Target, the ascorbate-specific PTS system EIIA component: MYLAKESIEFGYEAADWRDAVRQAGKLLLNAGAITESYIDAMINMVEAEGAYMLVAPGVAMPHARPQDGALKNGISYLTLKTPVFFPQKDDNPITLLIGVAAIDNRIHLKVMRIAAAVLKDDVELEKLKNISDTEYIFHLLNG

Starting nanobody, numbered sequentially along its chain: QVQLVESGGGLVQPGRSLRLSCAASGYTGSIFYTAWYRQAPGKQRELVASIVNPGITDYADSVKGRFTISRDNGKNTVYLQMNSLKPEDTAVYYCNVLPRDYWGQGTQVTVSS

A model of the two together, with the target as the first chain:
Amino acid sequence: MYLAKESIEFGYEAADWRDAVRQAGKLLLNAGAITESYIDAMINMVEAEGAYMLVAPGVAMPHARPQDGALKNGISYLTLKTPVFFPQKDDNPITLLIGVAAIDNRIHLKVMRIAAAVLKDDVELEKLKNISDTEYIFHLLNG
Amino acid sequence: QVQLVESGGGLVQPGRSLRLSCAASGYTGSIFYTAWYRQAPGKQRELVASIVNPGITDYADSVKGRFTISRDNGKNTVYLQMNSLKPEDTAVYYCNVLPRDYWGQGTQVTVSS
Repeated sequence: MYLAKESIEFGYEAADWRDAVRQAGKLLLNAGAITESYIDAMINMVEAEGAYMLVAPGVAMPHARPQDGALKNGISYLTLKTPVFFPQKDDNPITLLIGVAAIDNRIHLKVMRIAAAVLKDDVELEKLKNISDTEYIFHLLNG
Repeated sequence: QVQLVESGGGLVQPGRSLRLSCAASGYTGSIFYTAWYRQAPGKQRELVASIVNPGITDYADSVKGRFTISRDNGKNTVYLQMNSLKPEDTAVYYCNVLPRDYWGQGTQVTVSS
């Protein structure tokens, strides 16, 4: 529904958590979902609030506020070649980022419910982290 | 094992306040998306309030201006402050944490004169 195929990337080599979040935001930018200022806002929220968006083992869902530059609803899907660690979260190596641009909380809830169907089960989560099939991810998250 | 425990329910007169708590234990992630639902006898469970982070909350129209959802990250606890309670607010209140979709057992709120 909100995931474009061009917003899916596998095996990105991130230098650190900032690079990972910026790349997840770039996938939203390239799909026309956000402005560049939204990317900066996503990073600033982590710096200000800490790693608020670590939603499951190995999974982060970075986002910012609609007024920070969300143009339309969208998600991005980014897997990392090597894990990154967020500030003060040394016990949760992140390999999957699902970037979120949403214009209201209703859409955030919808994205969370889609993610719940996928991230609910540790076995399914581990399979997801190892998938490099764009069509599979596109249909799974848009279904 | 993850457990969500609701507390703070009870019997109160109309116009009074209650503060519900949802405390998470055994949870290794952050309480990221948390919602309060309620279910009155014979009715469907309905969303009351939700919080994603300090700047993003949402409320059912029937509770707007009376209820406030908040979070204490240090205690891994979400709260629902319920002011100006009405008999129509009588229900079992549940907390829910997404995306892992954990649910508490519920706490009864009864508003009766």

All structures, and all gains or losses in binding, were computed rather than measured.

## Candidate 1: P99R

The substitution P99R, in CDR3 of the starting nanobody, made predicted affinity fall sharply. Proline had rested against target V55, A115, A116 and L119, whereas the arginine variant could not be placed reliably. That nonpolar patch probably suited a compact ring better than a long, charged chain. The starting design remained the template, the best design so far.

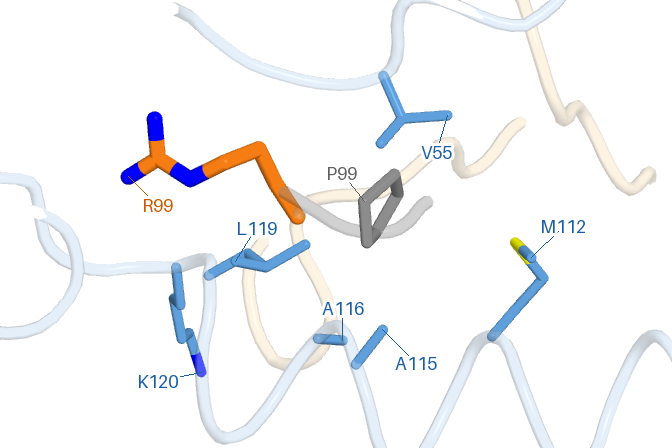
P99R laid onto the earlier pose near target V55, A115, A116 and L119, with the old side chain gray, the new one orange and target residues blue. In every panel, a dashed line is a polar contact in that particular model; a bond that most other predictions lack is treated as absent in the text.

## Candidate 2: P99Y

With P99Y at the same position, predicted affinity again fell steeply. No dependable pose emerged to compare with proline's. Since an uncharged aromatic ring also fared badly, the likely problem was bulk, or the loss of proline's restraint on the loop backbone.

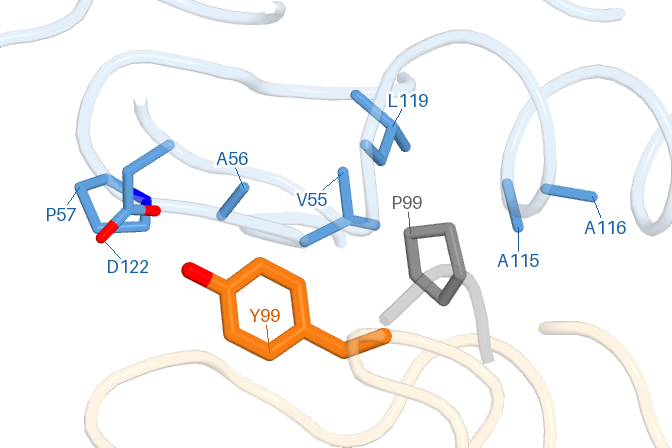
P99Y beside target V55, A115, A116 and L119.

## Candidate 3: P54R

Predicted affinity fell when P54R was introduced in CDR2. Proline had touched target E49. Arginine could in principle pair with that acid, but the modelled complex was too uncertain to show such a pairing or explain the loss.

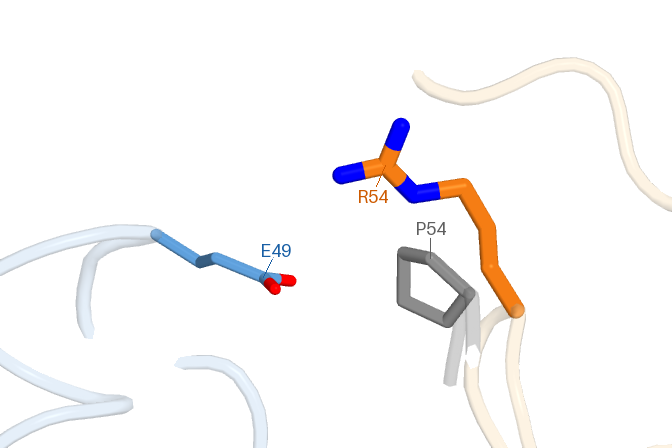
P54R next to target E49.

## Candidate 4: R100K

R100K, in CDR3, left predicted affinity essentially unchanged. Arginine had formed a salt bridge with target D122, leaned on K120 and hydrogen-bonded to the L119 backbone. Lysine kept the salt bridge and bonded to the target's K120 backbone instead, so the two cations apparently did similar work. The substitution was not carried forward.

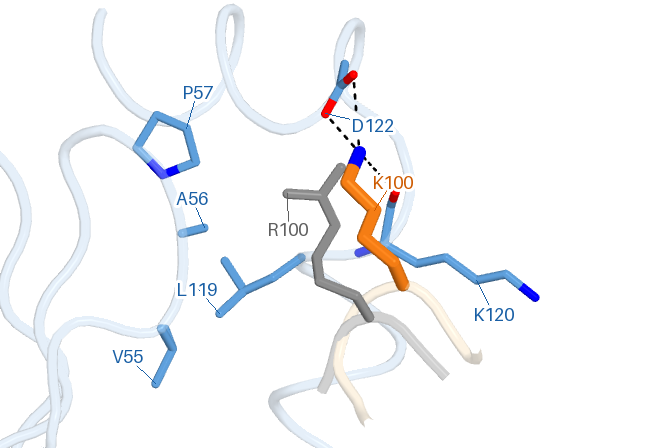
R100K with target L119, K120 and D122.

## Candidate 5: P54S

The CDR2 substitution P54S produced a large rise in predicted affinity. Where proline had met target E49, serine lay against target Y52 and H63 and hydrogen-bonded to the histidine. The pose also shifted: binder F32 reached target M61, binder Y33 traded target M112 for R113, and binder V52 met target L109, while binder P99 drew away from target A115 and A116. The benefit may have come from the hydroxyl, a freer backbone or this broader reseating. This candidate became the template.

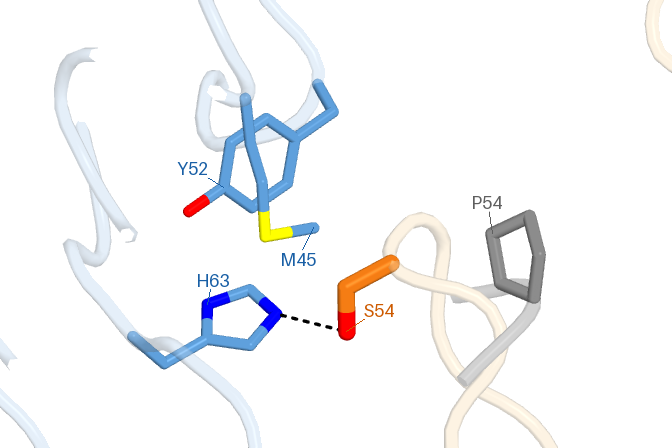
P54S near target M45, Y52 and H63, with the old binder laid onto the new pose.

## Candidate 6: S54A

S54A removed the new hydroxyl, and predicted affinity fell. Alanine still touched target Y52 and H63, but could hydrogen-bond to H63 only through its backbone. This suggested that the serine side chain itself contributed, although binder R100 also lost contacts with target L119 and D121. Serine was retained.

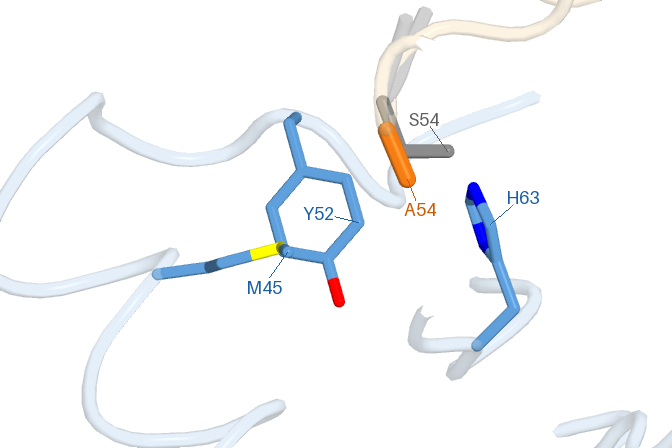
S54A beside target M45, Y52 and H63.

## Candidate 7: F32W and R100D

Combining F32W in CDR1 with R100D in CDR3 sent predicted affinity far below the template's. Phenylalanine had nestled among target M53, V55, M61, H63 and M112. Tryptophan kept V55 and M112, adding A116 and a hydrogen bond to the V55 backbone, but left the rest of that cluster. Aspartate gave up arginine's contacts with target L119, D121 and D122 and found no lasting replacement. An oversized ring and an acid near target acids were both plausible causes, and the pair could not be separated.

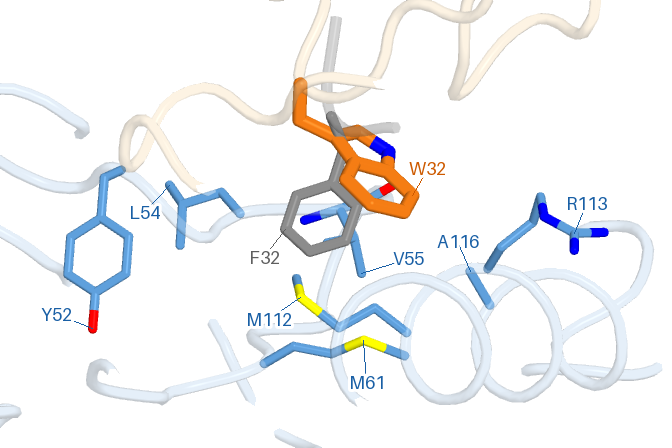
F32W among target V55, M61, M112 and A116.

## Candidate 8: N53D and L98N

Predicted affinity fell heavily with N53D in CDR2 and L98N in CDR3. In the template, binder N53 had touched target Y52 and hydrogen-bonded to its backbone, while binder L98 lay along target R113, A116 and A117. The variant had no trustworthy pose. Aspartate lacks asparagine's side-chain hydrogen-bond donor, and asparagine is a poor substitute for leucine's nonpolar surface, so either change could have been responsible.

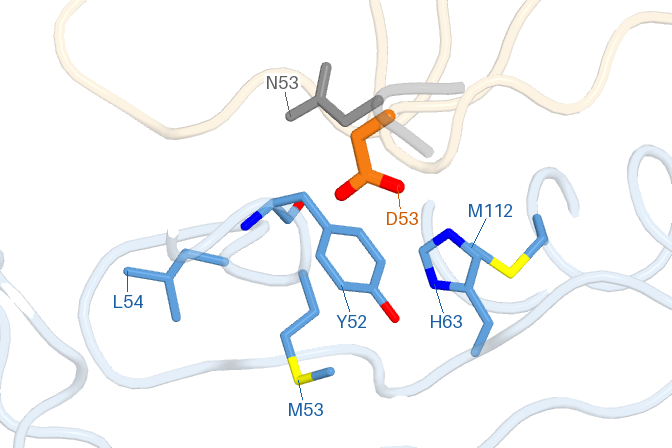
N53D laid onto the earlier pose, near target Y52, M53 and H63.

## Candidate 9: Y33N and S50R

This candidate paired Y33N in CDR1 with S50R in CDR2, and its predicted affinity fell sharply. Both original residues had touched target L109, and the tyrosine had also contacted and hydrogen-bonded to target R113. The new contacts could not be modelled with confidence. Losing the ring may have hurt, as may crowding a large cation against the leucine.

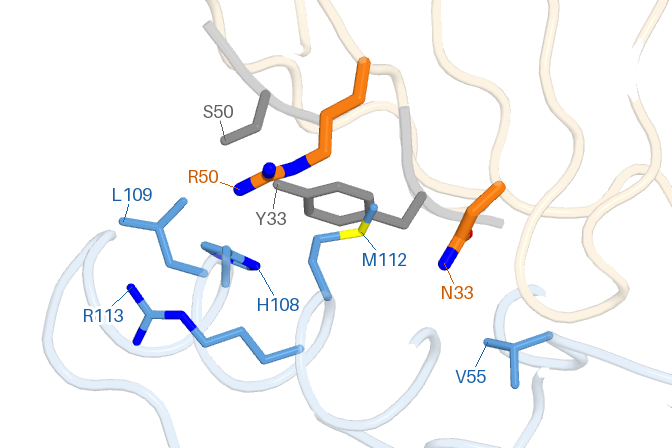
Y33N and S50R around target L109, M112 and R113.

## Candidate 10: Y33G

Y33G, made alone, lowered predicted affinity. Glycine kept none of tyrosine's hold on target L109 and R113, and binder V52 and I56 also lost touch with L109. A new salt bridge between binder D101 and target K120 evidently did not compensate. The tyrosine seemed both to cover this target helix and to help seat CDR2 against it.

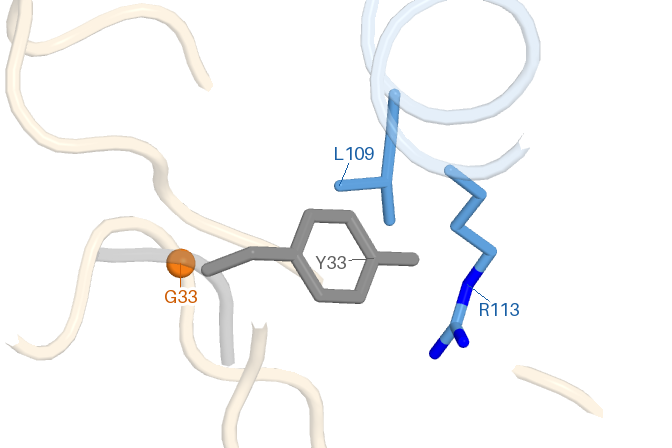
Y33G opposite target L109 and R113.

## Candidate 11: R100S

Predicted affinity rose with R100S in CDR3. Arginine had provided a salt bridge to target D122, contact with D121 and a backbone hydrogen bond to L119, yet serine made no persistent contact, so the local picture did not explain the gain. Elsewhere, binder D101 formed a salt bridge with target K120, binder P99 regained target A116, and binder K64 no longer sat close to the like-charged target R106. These adjustments may have outweighed the losses. R100S joined P54S in the template.

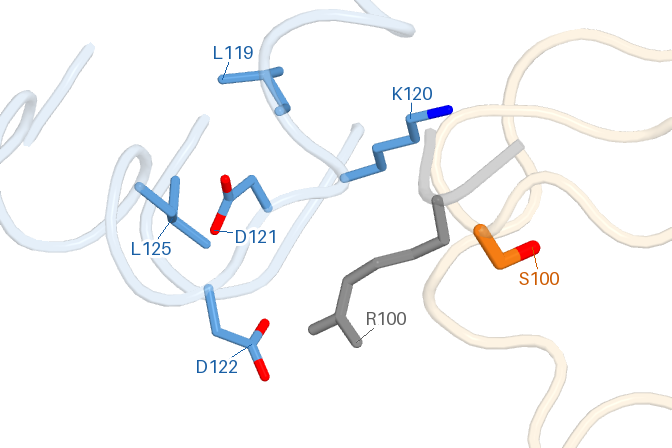
R100S near target L119, K120, D121 and D122.

## Candidate 12: S30I and S100K

Together, S30I in CDR1 and S100K in CDR3 raised predicted affinity. Binder S30 had only grazed target V55 and P57, whereas isoleucine settled onto target L54, V55 and A56, a nonpolar loop well matched to a branched hydrocarbon. Lysine, replacing an unengaged serine, restored the salt bridge to target D122 and hydrogen-bonded to the K120 backbone. Neither substitution was tested alone on this template, so the credit could not be assigned. Both were carried forward.

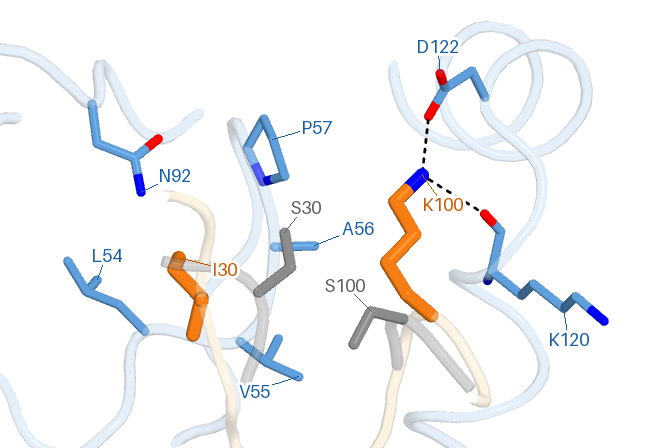
S30I and S100K with target L54, V55, A56, K120 and D122.

## Candidate 13: F32T

A large fall in predicted affinity followed F32T in CDR1. Threonine touched target V55 and hydrogen-bonded to its backbone, but lost phenylalanine's contacts with target M53, M61, H63 and M112. Methionine and histidine side chains pack well around aromatic rings, and a small polar residue probably left this site underfilled.

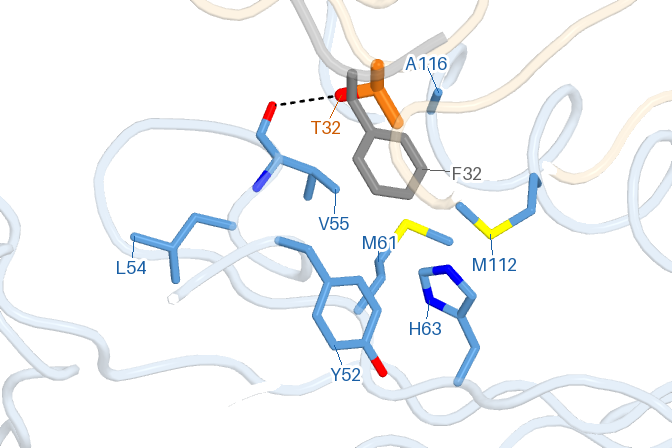
F32T among target V55, M61, H63 and M112.

## Candidate 14: I56T

When I56T was made in CDR2, predicted affinity fell steeply. Isoleucine had contacted target R65, N105, H108 and L109, and threonine retained all but R65. That modest difference hardly accounted for the size of the effect. Reduced nonpolar surface and the cost of partly burying a hydroxyl were possible explanations.

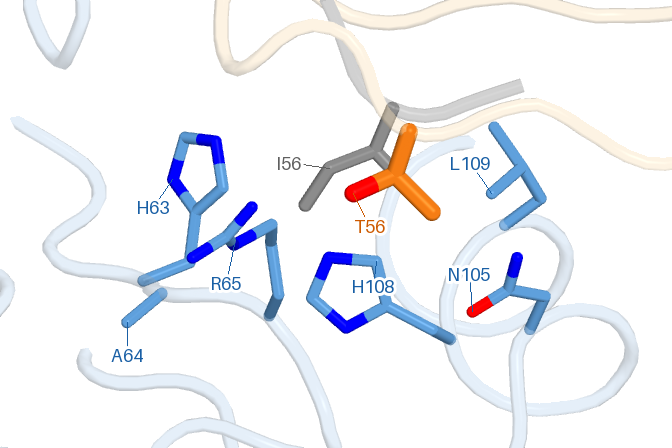
I56T beside target R65, N105, H108 and L109.

## Candidate 15: G29F and I30R

The neighbouring CDR1 substitutions G29F and I30R brought predicted affinity down. Binder position 29 had no stable target contact as either glycine or phenylalanine. At position 30, arginine kept target V55, lost L54 and A56, and approached the positively charged target K89. Poorer packing and repulsion offered a reasonable explanation, though replacing glycine could also have strained the loop.

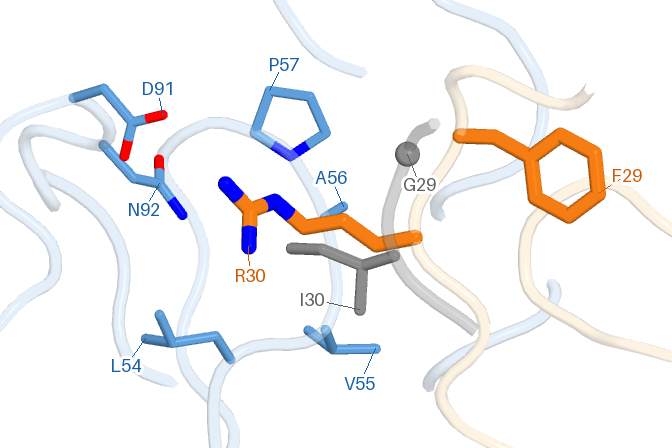
I30R and G29F near target L54, V55, A56 and P57.

## Candidate 16: I56W and D58E

With I56W and D58E, both in CDR2, predicted affinity fell by a wide margin. Tryptophan kept target R65, N105 and H108 but exchanged L109 for P66. Aspartate had touched target N105, R106 and L109 and formed a salt bridge with R106; glutamate, despite its equal charge, touched only N105. The backbone hydrogen bond from binder Y59 to target R106 also disappeared. One or both larger side chains probably disturbed a close fit.

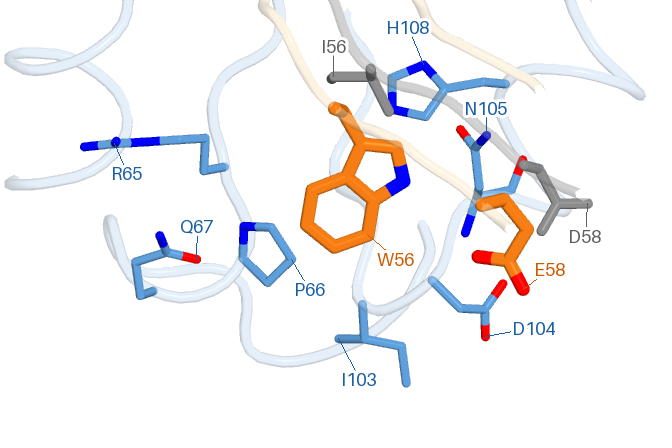
I56W and D58E with target R65, P66, N105 and H108.

## The resulting design and the target's preferences

The best design overall was candidate 12, which differed from the start by S30I, P54S and R100K. Its predicted affinity was far above the starting nanobody's, and its interface was modelled with confidence.

Final sequence: QVQLVESGGGLVQPGRSLRLSCAASGYTGIIFYTAWYRQAPGKQRELVASIVNSGITDYADSVKGRFTISRDNGKNTVYLQMNSLKPEDTAVYYCNVLPKDYWGQGTQVTVSS

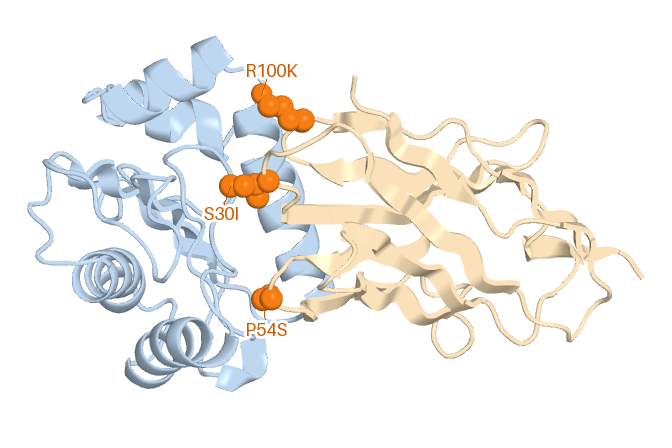
The whole final complex, with the target pale blue, the binder pale orange and the side chains that differ from the start as orange spheres.

The predictions favored closely sized nonpolar side chains over the target's V55 loop and L109 helix. Binder position 32 did best with phenylalanine among the target's methionines, position 33 with tyrosine against target L109 and R113, position 56 with isoleucine beside target H108 and L109, and position 99 with proline against target V55 and L119. Isoleucine at binder position 30 extended this coverage, although its support came only from paired substitutions.

Among polar contacts, the clearest predicted preference was for serine at binder position 54, hydrogen-bonded to target H63. The best design also held target R106 through binder D58, Y59 and D61, and target K120 through binder D101, but these were not tested individually. Binder position 100 tolerated arginine, lysine and serine, and its salt bridge to target D122 appeared dispensable.

The predictions disfavored bulky residues at binder position 99, arginine at 54, threonine at 32 or 56, and removal of the side chain at 33. Tryptophan at 32 or 56, arginine at 30 or 50, aspartate at 53 or 100, glutamate at 58 and asparagine at 33 or 98 lost ground only in pairs, which made them suspect without establishing their individual costs.